# Swaps in a minibinder against a SUF Fe-S cluster assembly protein

A loop tryptophan stands out in the binding site of this bacterial SUF system Fe-S cluster assembly protein. Around it lie proline-rich loops and a few helical residues, which together face a 67-residue minibinder. All structures and outcomes here are computed predictions, and none has been tested by experiment.

Target sequence: MTDSPEPLEGAPLIAPSTTDHPLYDKVTEACRTVYDPEIPVNIYDLGLIYTVDISEENDVKIMMTLTAPGCPVAGDMPGWVAEAVEPLDGVKTVDVQLTWEPPWGMDMMSDEARLELGFM

Starting binder: SPEYYLAGVYILFYKFKKYIRENGIGKDEYYAVMDEMVREFYEKNGIEDEEDREFIYTEMRELVEQL

This is the structural model for those sequences.
Amino acid sequence: MTDSPEPLEGAPLIAPSTTDHPLYDKVTEACRTVYDPEIPVNIYDLGLIYTVDISEENDVKIMMTLTAPGCPVAGDMPGWVAEAVEPLDGVKTVDVQLTWEPPWGMDMMSDEARLELGFM
Amino acid sequence: SPEYYLAGVYILFYKFKKYIRENGIGKDEYYAVMDEMVREFYEKNGIEDEEDREFIYTEMRELVEQL
């Protein structure tokens, strides 16, 4: 295990992340409402959200990954994240992009997710 | 790259544990069940590359062996 900031606080492994922005907590909480249909843990706690960057103009950029290339939900998941964030009061635009770098690792999963999935 | 499937392997293992618990599957049958679930995972995700398949199988087998 690492001593990294709690995954629930939106401390992604790659920059940029705008953790001091007034909308940051609302955006990360919206990400916690998004699930893969087959997984009982939200995608933020799974460590699938890599960065949340919010400009001073309230433009939101999210970089995320999926559990596997070719995943059946690959085309839909970024849209589900955008739909969760877009209606938040104060948000101007939302851009959600997929990345495969860095490759996902177990240390990206929150302690709660690891417990829920039986890895602790 | 094979490492892009690691999250998928852990989710597959979670589903395996749930399945064997819910269906009362004995240890004698773990590998037969695992083999079927891994094959279904390959099909569902369109995984045809042998290096990727070997990675997934090896990681899954290591996790099952620890039960």

The binder's first helix runs along the site, passing the target's Pro69, Trp104 and Thr67 on its way to Ile39, Pro40 and Phe119. The second helix offers Lys44 to the target's Glu38. Each variant is built on the best design so far and compared with it.

## G8S/I11F

G8S/I11F seems, in the prediction, to hurt binding badly. Both positions are in the binder's first helix. Ser8 keeps the glycine's backbone hydrogen bond with target Thr67 and adds another to that backbone. Where Ile11 rests against target Ile39, Phe11 also reaches Leu46, Thr67 and Trp104.

Meanwhile, binder Tyr5 loses target Ala68. The added bulk may push the helix out of its seat, though either swap could be responsible. Neither is kept.

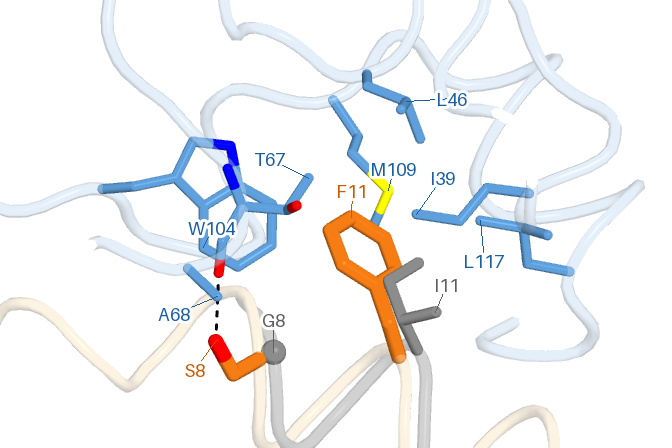
G8S/I11F near target Ile39, Leu46, Thr67 and Trp104, with old side chains in gray, new ones in orange and target residues in blue. Here and below, any dashes link polar atoms that lie close in one sampled model; only those that persist from model to model count as bonds in the text.

## Y14F

Swapping in Y14F is predicted to leave a much weaker binder. Tyr14, further along the first helix, lies against target Pro40 and Leu117. Phenylalanine lacks only the hydroxyl, yet the variant cannot be placed reliably on the target. No hydrogen bond to the target is seen for that hydroxyl, so the contacts do not explain the loss. Tyr14 stays.

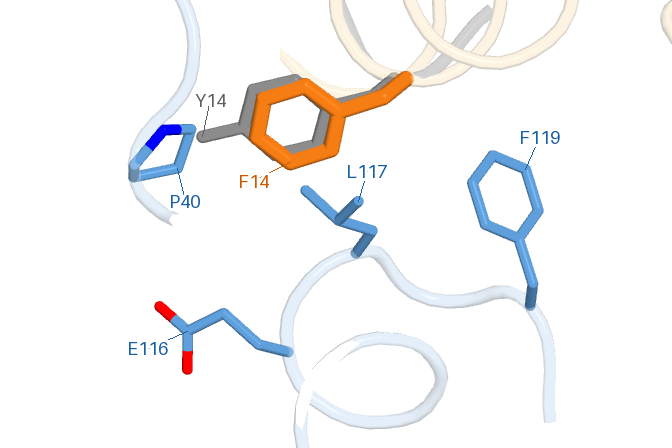
Y14F with target Pro40, Glu116, Leu117 and Phe119.

## Y5I/F13S/F41L

Judged against the best design so far, the Y5I/F13S/F41L variant's predicted hold on the target is far looser. In the binder's first helix, Tyr5 covers target Ala68 and Pro69, and Phe13 meets Phe119. Phe41, in the second helix, only grazes target Ala68.

The variant's position on the target is too uncertain to read new contacts. Losing these rings plausibly strips away nonpolar surface and may disturb the binder's own fold, but the blame cannot be divided. The swaps are dropped.

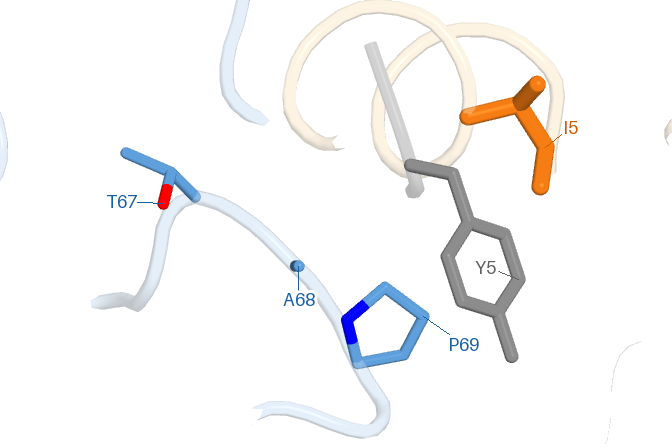
Y5I with target Thr67, Ala68 and Pro69.

## K15H

Against the target, the K15H variant is predicted to perform better than the best design so far. Binder Lys15, in the first helix, leans on target Glu38 and forms a salt bridge with it. His15 instead makes a hydrogen bond to the Glu38 backbone.

A shorter, less flexible side chain holding the backbone may anchor this loop better than an exposed charge pair, especially as binder Lys44 already pairs with Glu38 in the starting design. K15H is carried forward.

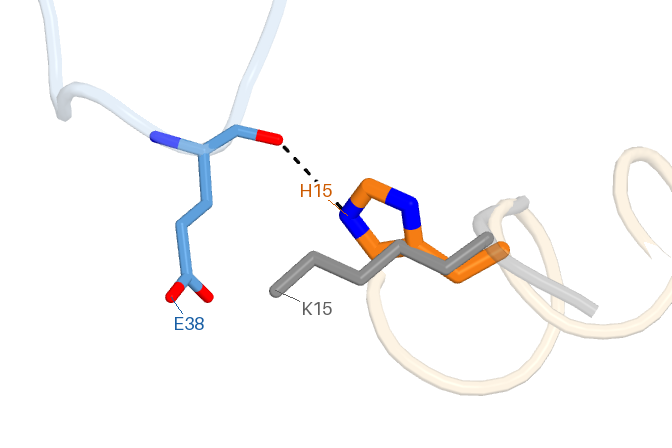
K15H beside target Glu38.

## L6A

L6A is annotated as reducing predicted affinity. In this comparison, binder Leu6 only brushes target Trp104, and Ala6 does the same, so the contacts say little about the loss. Leucine may shelter the edge of the indole ring in a way that a methyl group cannot. Leu6 is retained.

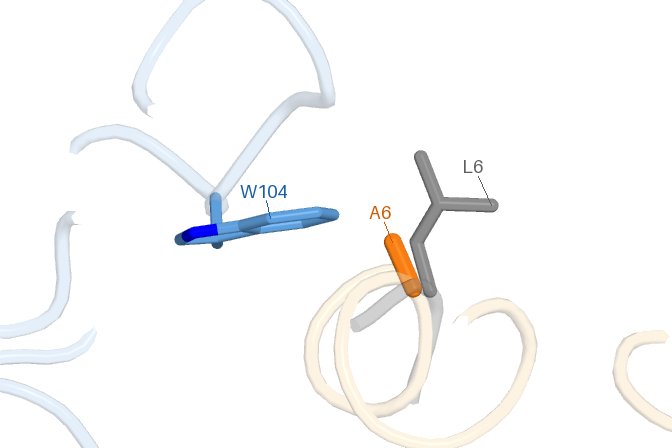
L6A beside target Trp104.

## E3Q/Y4N/K17R

E3Q/Y4N/K17R is expected to improve binding. At the start of the binder's first helix, Gln3 touches target Pro103 more lightly than Glu3 does. Asn4 keeps the tyrosine's contacts with target Pro69 and Trp100 but gives up its hydrogen bond to Glu101. Binder Leu6 settles more closely against Trp104.

Further along, Lys17 donates a hydrogen bond to the backbone of target Gly118. Arg17 bonds to the backbones of both Leu117 and Gly118 and lies against Gly118 and Phe119. Its broad guanidinium group suits neighboring carbonyls, and the swaps also make the binder less negative toward an acidic target. Either effect could help, but no swap is isolated. All three are carried forward.

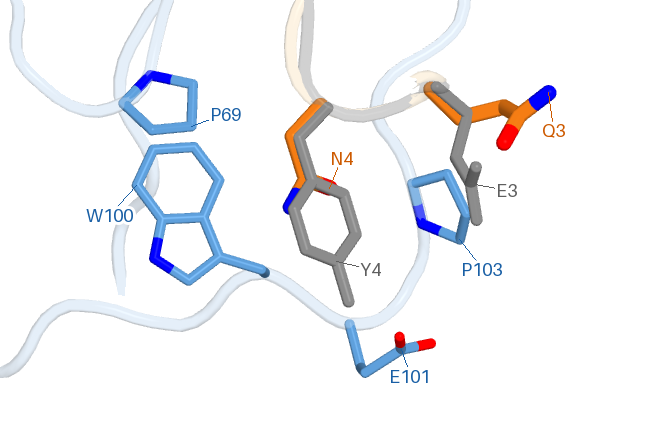
E3Q and Y4N with target Pro69, Trp100, Glu101 and Pro103.

## N45H

N45H seems not to matter for predicted binding. Asn45, in the binder's second helix, touches target Cys71. His45 keeps that contact, reaches Ala68 and makes a hydrogen bond to the Pro69 backbone. The ring fits this loop, but the added contacts bring no clear gain, and the best design so far is unchanged.

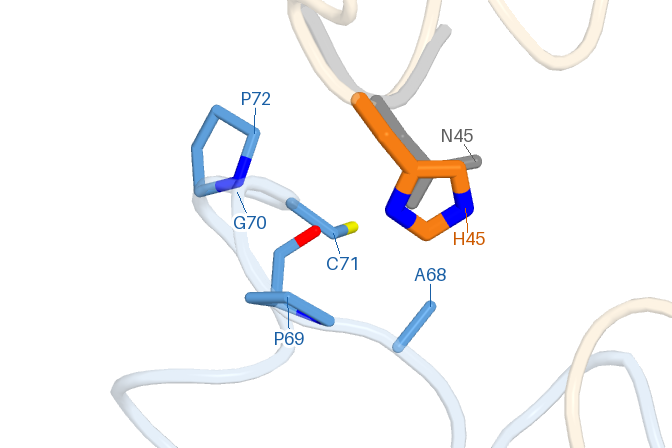
N45H against the target loop from Ala68 to Pro72.

## A7G/I11V

Swapping in A7G/I11V gives a far weaker binder in the model. Binder Ala7 nestles against target Thr67 and Trp104, whereas Gly7 hardly reaches either. Val11 keeps the isoleucine's contact with Ile39 and also meets Thr67 and Trp104.

Nearby, binder Asn4 loses target Trp100, Tyr5 loses Ala68, and Leu6 loses Trp104. This suggests that the helix shifts when both side chains shrink, and glycine may also make it less stable. The pair is dropped, with the share of each swap unknown.

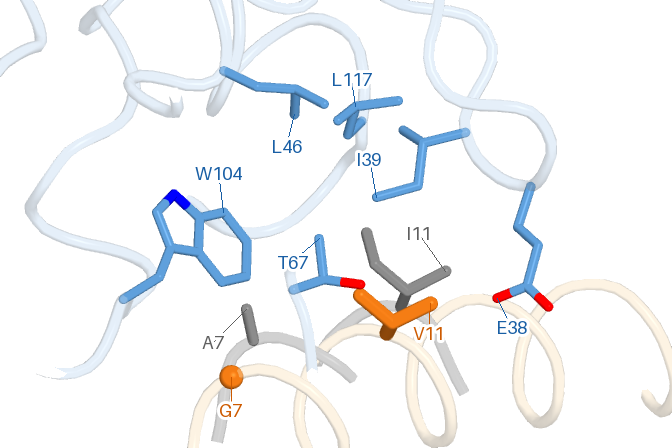
A7G/I11V with target Ile39, Leu46, Thr67 and Trp104.

## F13M

Compared with the best design so far, the F13M variant's modelled grip is looser. Binder Phe13 and its methionine replacement both contact target Phe119. A flat, rigid ring probably complements that aromatic partner better than a flexible chain does. Phe13 stays.

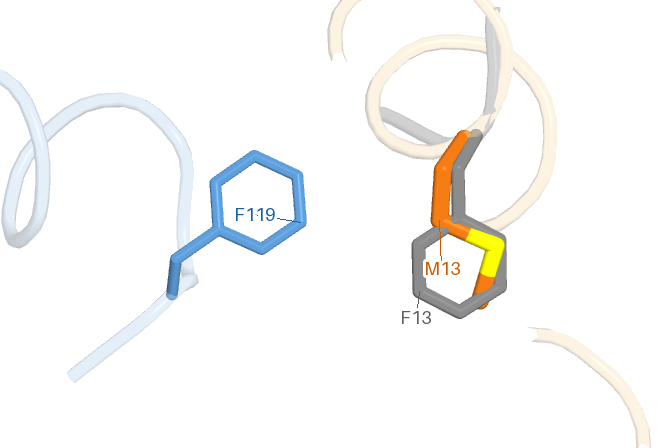
F13M beside target Phe119.

## N4R

The N4R variant is predicted to do worse against the target than the best design so far. Binder Arg4 touches target Pro69 and Trp100, just as Asn4 does, and gains no salt bridge. The contacts leave the loss unexplained, although a long charged chain may be costly to hold against nonpolar rings. Asn4 stays.

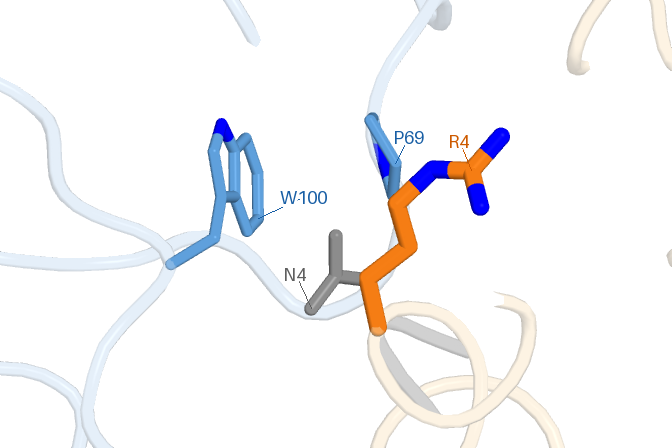
N4R with target Pro69 and Trp100.

## H15R

The computed annotation for H15R is affinity-reducing. Binder Arg15 trades the histidine's hydrogen bond to the target Glu38 backbone for a salt bridge with its side chain. Lysine and arginine both form that bridge and both trail histidine, which suggests that the compact backbone contact is worth more here. His15 is retained.

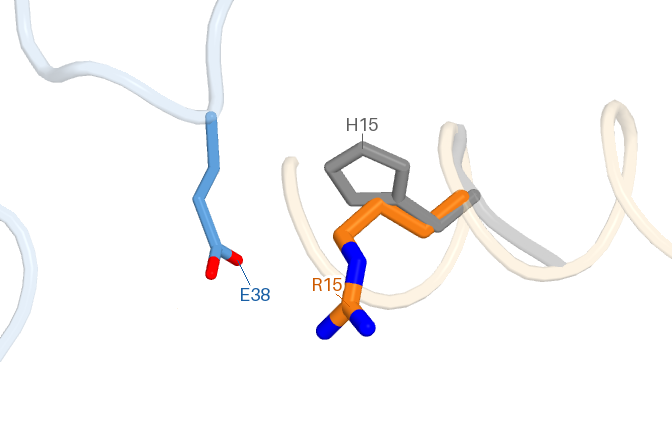
H15R beside target Glu38.

## N45H/I47V

N45H/I47V is expected to strengthen binding. Binder His45 again adds target Ala68 and a hydrogen bond to the Pro69 backbone, while keeping Cys71. Position 47 lies in the binder loop after the second helix, and neither isoleucine nor valine there makes lasting contact with the target.

Since N45H alone is neutral on the same background, I47V appears to make the difference, by itself or together with the histidine. The contacts do not show how, but a smaller side chain might let the end of the helix settle. Both swaps are carried forward.

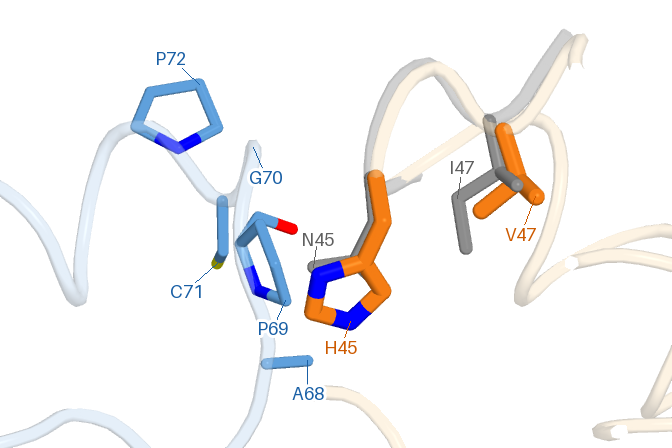
N45H/I47V near the target loop from Ala68 to Pro72.

## I11A/K44R

I11A/K44R appears to hurt modelled binding severely. Binder Ala11 still touches target Ile39, and Arg44 preserves the lysine's salt bridge with Glu38. With the same partners in place, the likelier cause is the nonpolar volume lost when isoleucine becomes alanine. A cost from the arginine cannot be excluded, and neither swap is kept.

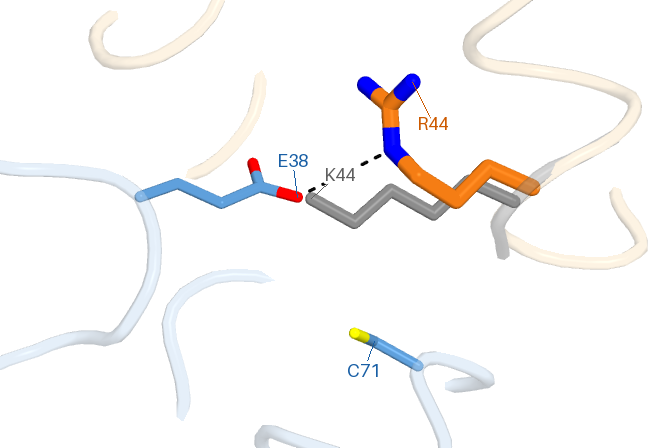
K44R with target Glu38 and Cys71.

## L6Y

Swapping in L6Y is predicted to leave a weaker binder. Binder Leu6 now sits snugly against target Trp104, while Tyr6 only skims it. Both the smaller alanine and the larger tyrosine fall short here, so a medium aliphatic side chain seems the best match. Leu6 stays.

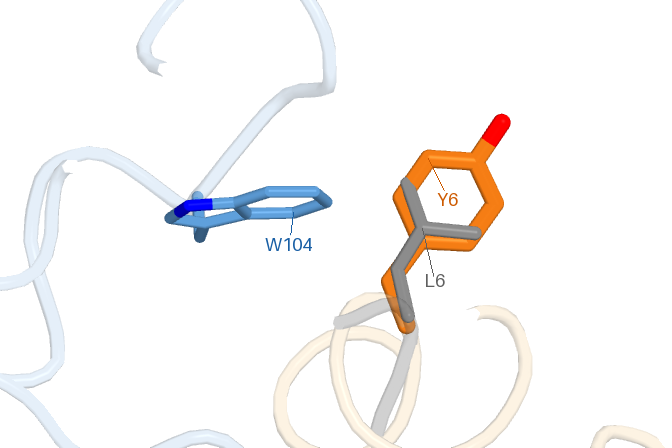
L6Y beside target Trp104.

## Q3R/L6Y/Y10W

Next to the best design so far, the Q3R/L6Y/Y10W variant has a looser predicted hold. Binder Arg3 keeps the glutamine's contact with target Pro103, and this time Tyr6 rests against Trp104 as leucine does. Tyr10 spans target Trp104, Met106 and Phe119, but Trp10 loses Trp104.

Target Phe119 also changes partners, leaving binder Phe13 and meeting Tyr14, so the larger ring may rearrange this aromatic cluster. However, L6Y is unfavorable alone and could account for the result. The swaps are dropped.

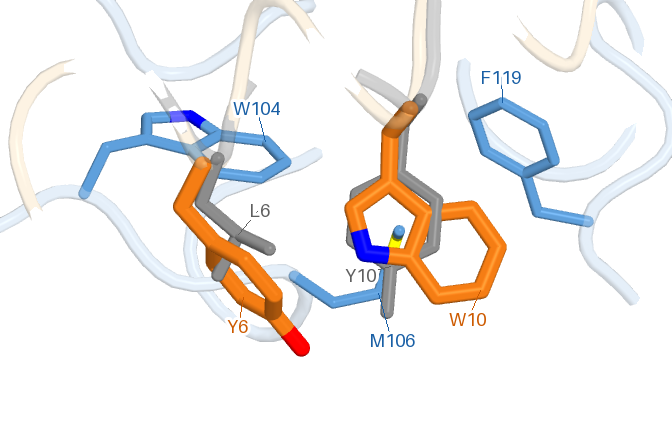
L6Y and Y10W with target Trp104, Met106 and Phe119.

## N4R/A7L

In the prediction, the N4R/A7L variant performs far worse than the best design so far. Binder Arg4 again keeps target Pro69 and Trp100. Leu7 retains the alanine's contacts with Thr67 and Trp104 and extends to Leu48, while binder Ile11 picks up Thr67.

Binder Tyr5 and His45 both lose target Ala68, as though the leucine wedges the helix away from that loop. N4R alone carries a smaller penalty on an earlier background, which suggests that A7L adds to the damage. Neither is kept.

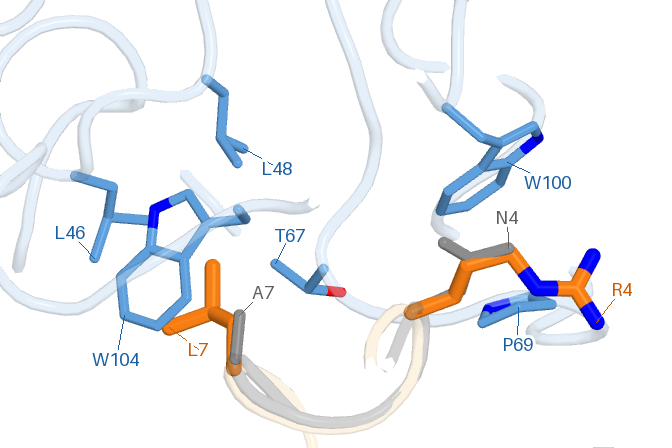
N4R/A7L with target Leu48, Thr67, Pro69, Trp100 and Trp104.

## A7S/R17M

A7S/R17M is annotated as strongly reducing predicted affinity. The variant has no dependable placement, so only the old contacts can guide an explanation. Serine puts a hydroxyl where binder Ala7 fits against target Thr67 and Trp104. Methionine cannot supply the hydrogen bonds that Arg17 gives the backbone of target Leu117 and Gly118. Either change could be costly, and both are dropped.

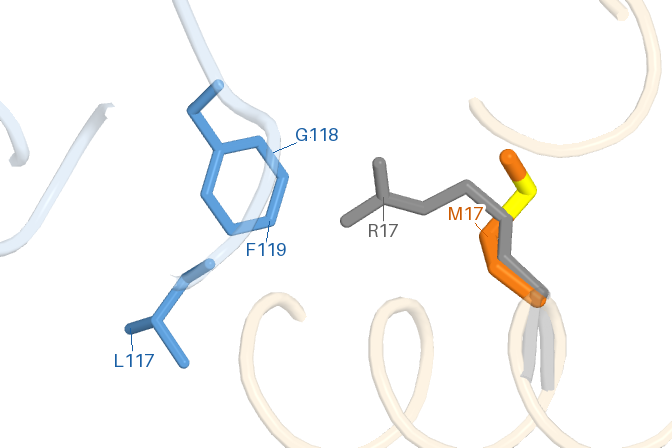
R17M near target Leu117, Gly118 and Phe119, with the variant laid onto the earlier design's pose.

## The resulting design

The best design overall carries E3Q/Y4N/K15H/K17R/N45H/I47V. It is predicted to bind far better than the starting binder, and its interface is modelled with confidence.

Final binder: SPQNYLAGVYILFYHFRKYIRENGIGKDEYYAVMDEMVREFYEKHGVEDEEDREFIYTEMRELVEQL

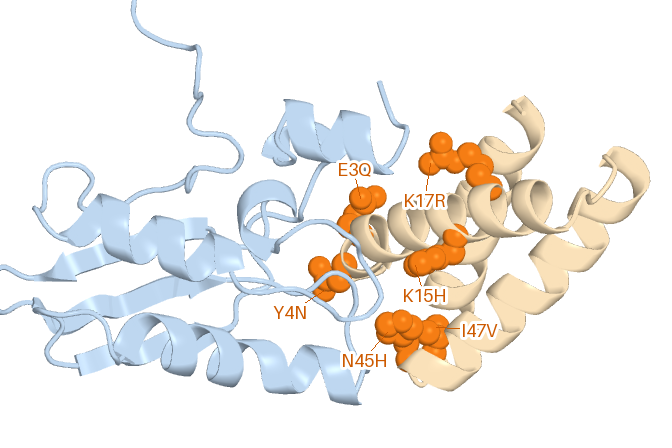
The whole final complex, with the target in pale blue, the binder in pale orange and side chains that differ from the start as orange spheres.

## What this target wants

The predictions favor a closely fitted first helix. At its center are binder Ala7 and Gly8 against target Thr67, with Ile11 against Ile39. Every variant that alters these positions fares far worse, though always with more than one swap present. The safest choices are small residues at 7 and 8 and a branched aliphatic one at 11.

Around this center, the models favor Leu6 at target Trp104, Phe13 at Phe119, and Tyr14, hydroxyl included, at Pro40 and Leu117. Binder Tyr5 and Tyr10 also look worth keeping, on less direct evidence.

At the edges, the favored polar side chains reach the target's backbone: binder His15 to Glu38, Arg17 to Leu117 and Gly118, and His45, accompanied by Val47, to Pro69. Binder Lys44 supplies the salt bridge with Glu38. The predictions argue against arginine at binder position 4 or 15, against removing aromatic rings from the center of the interface, and against adding bulk there merely to touch more of the target.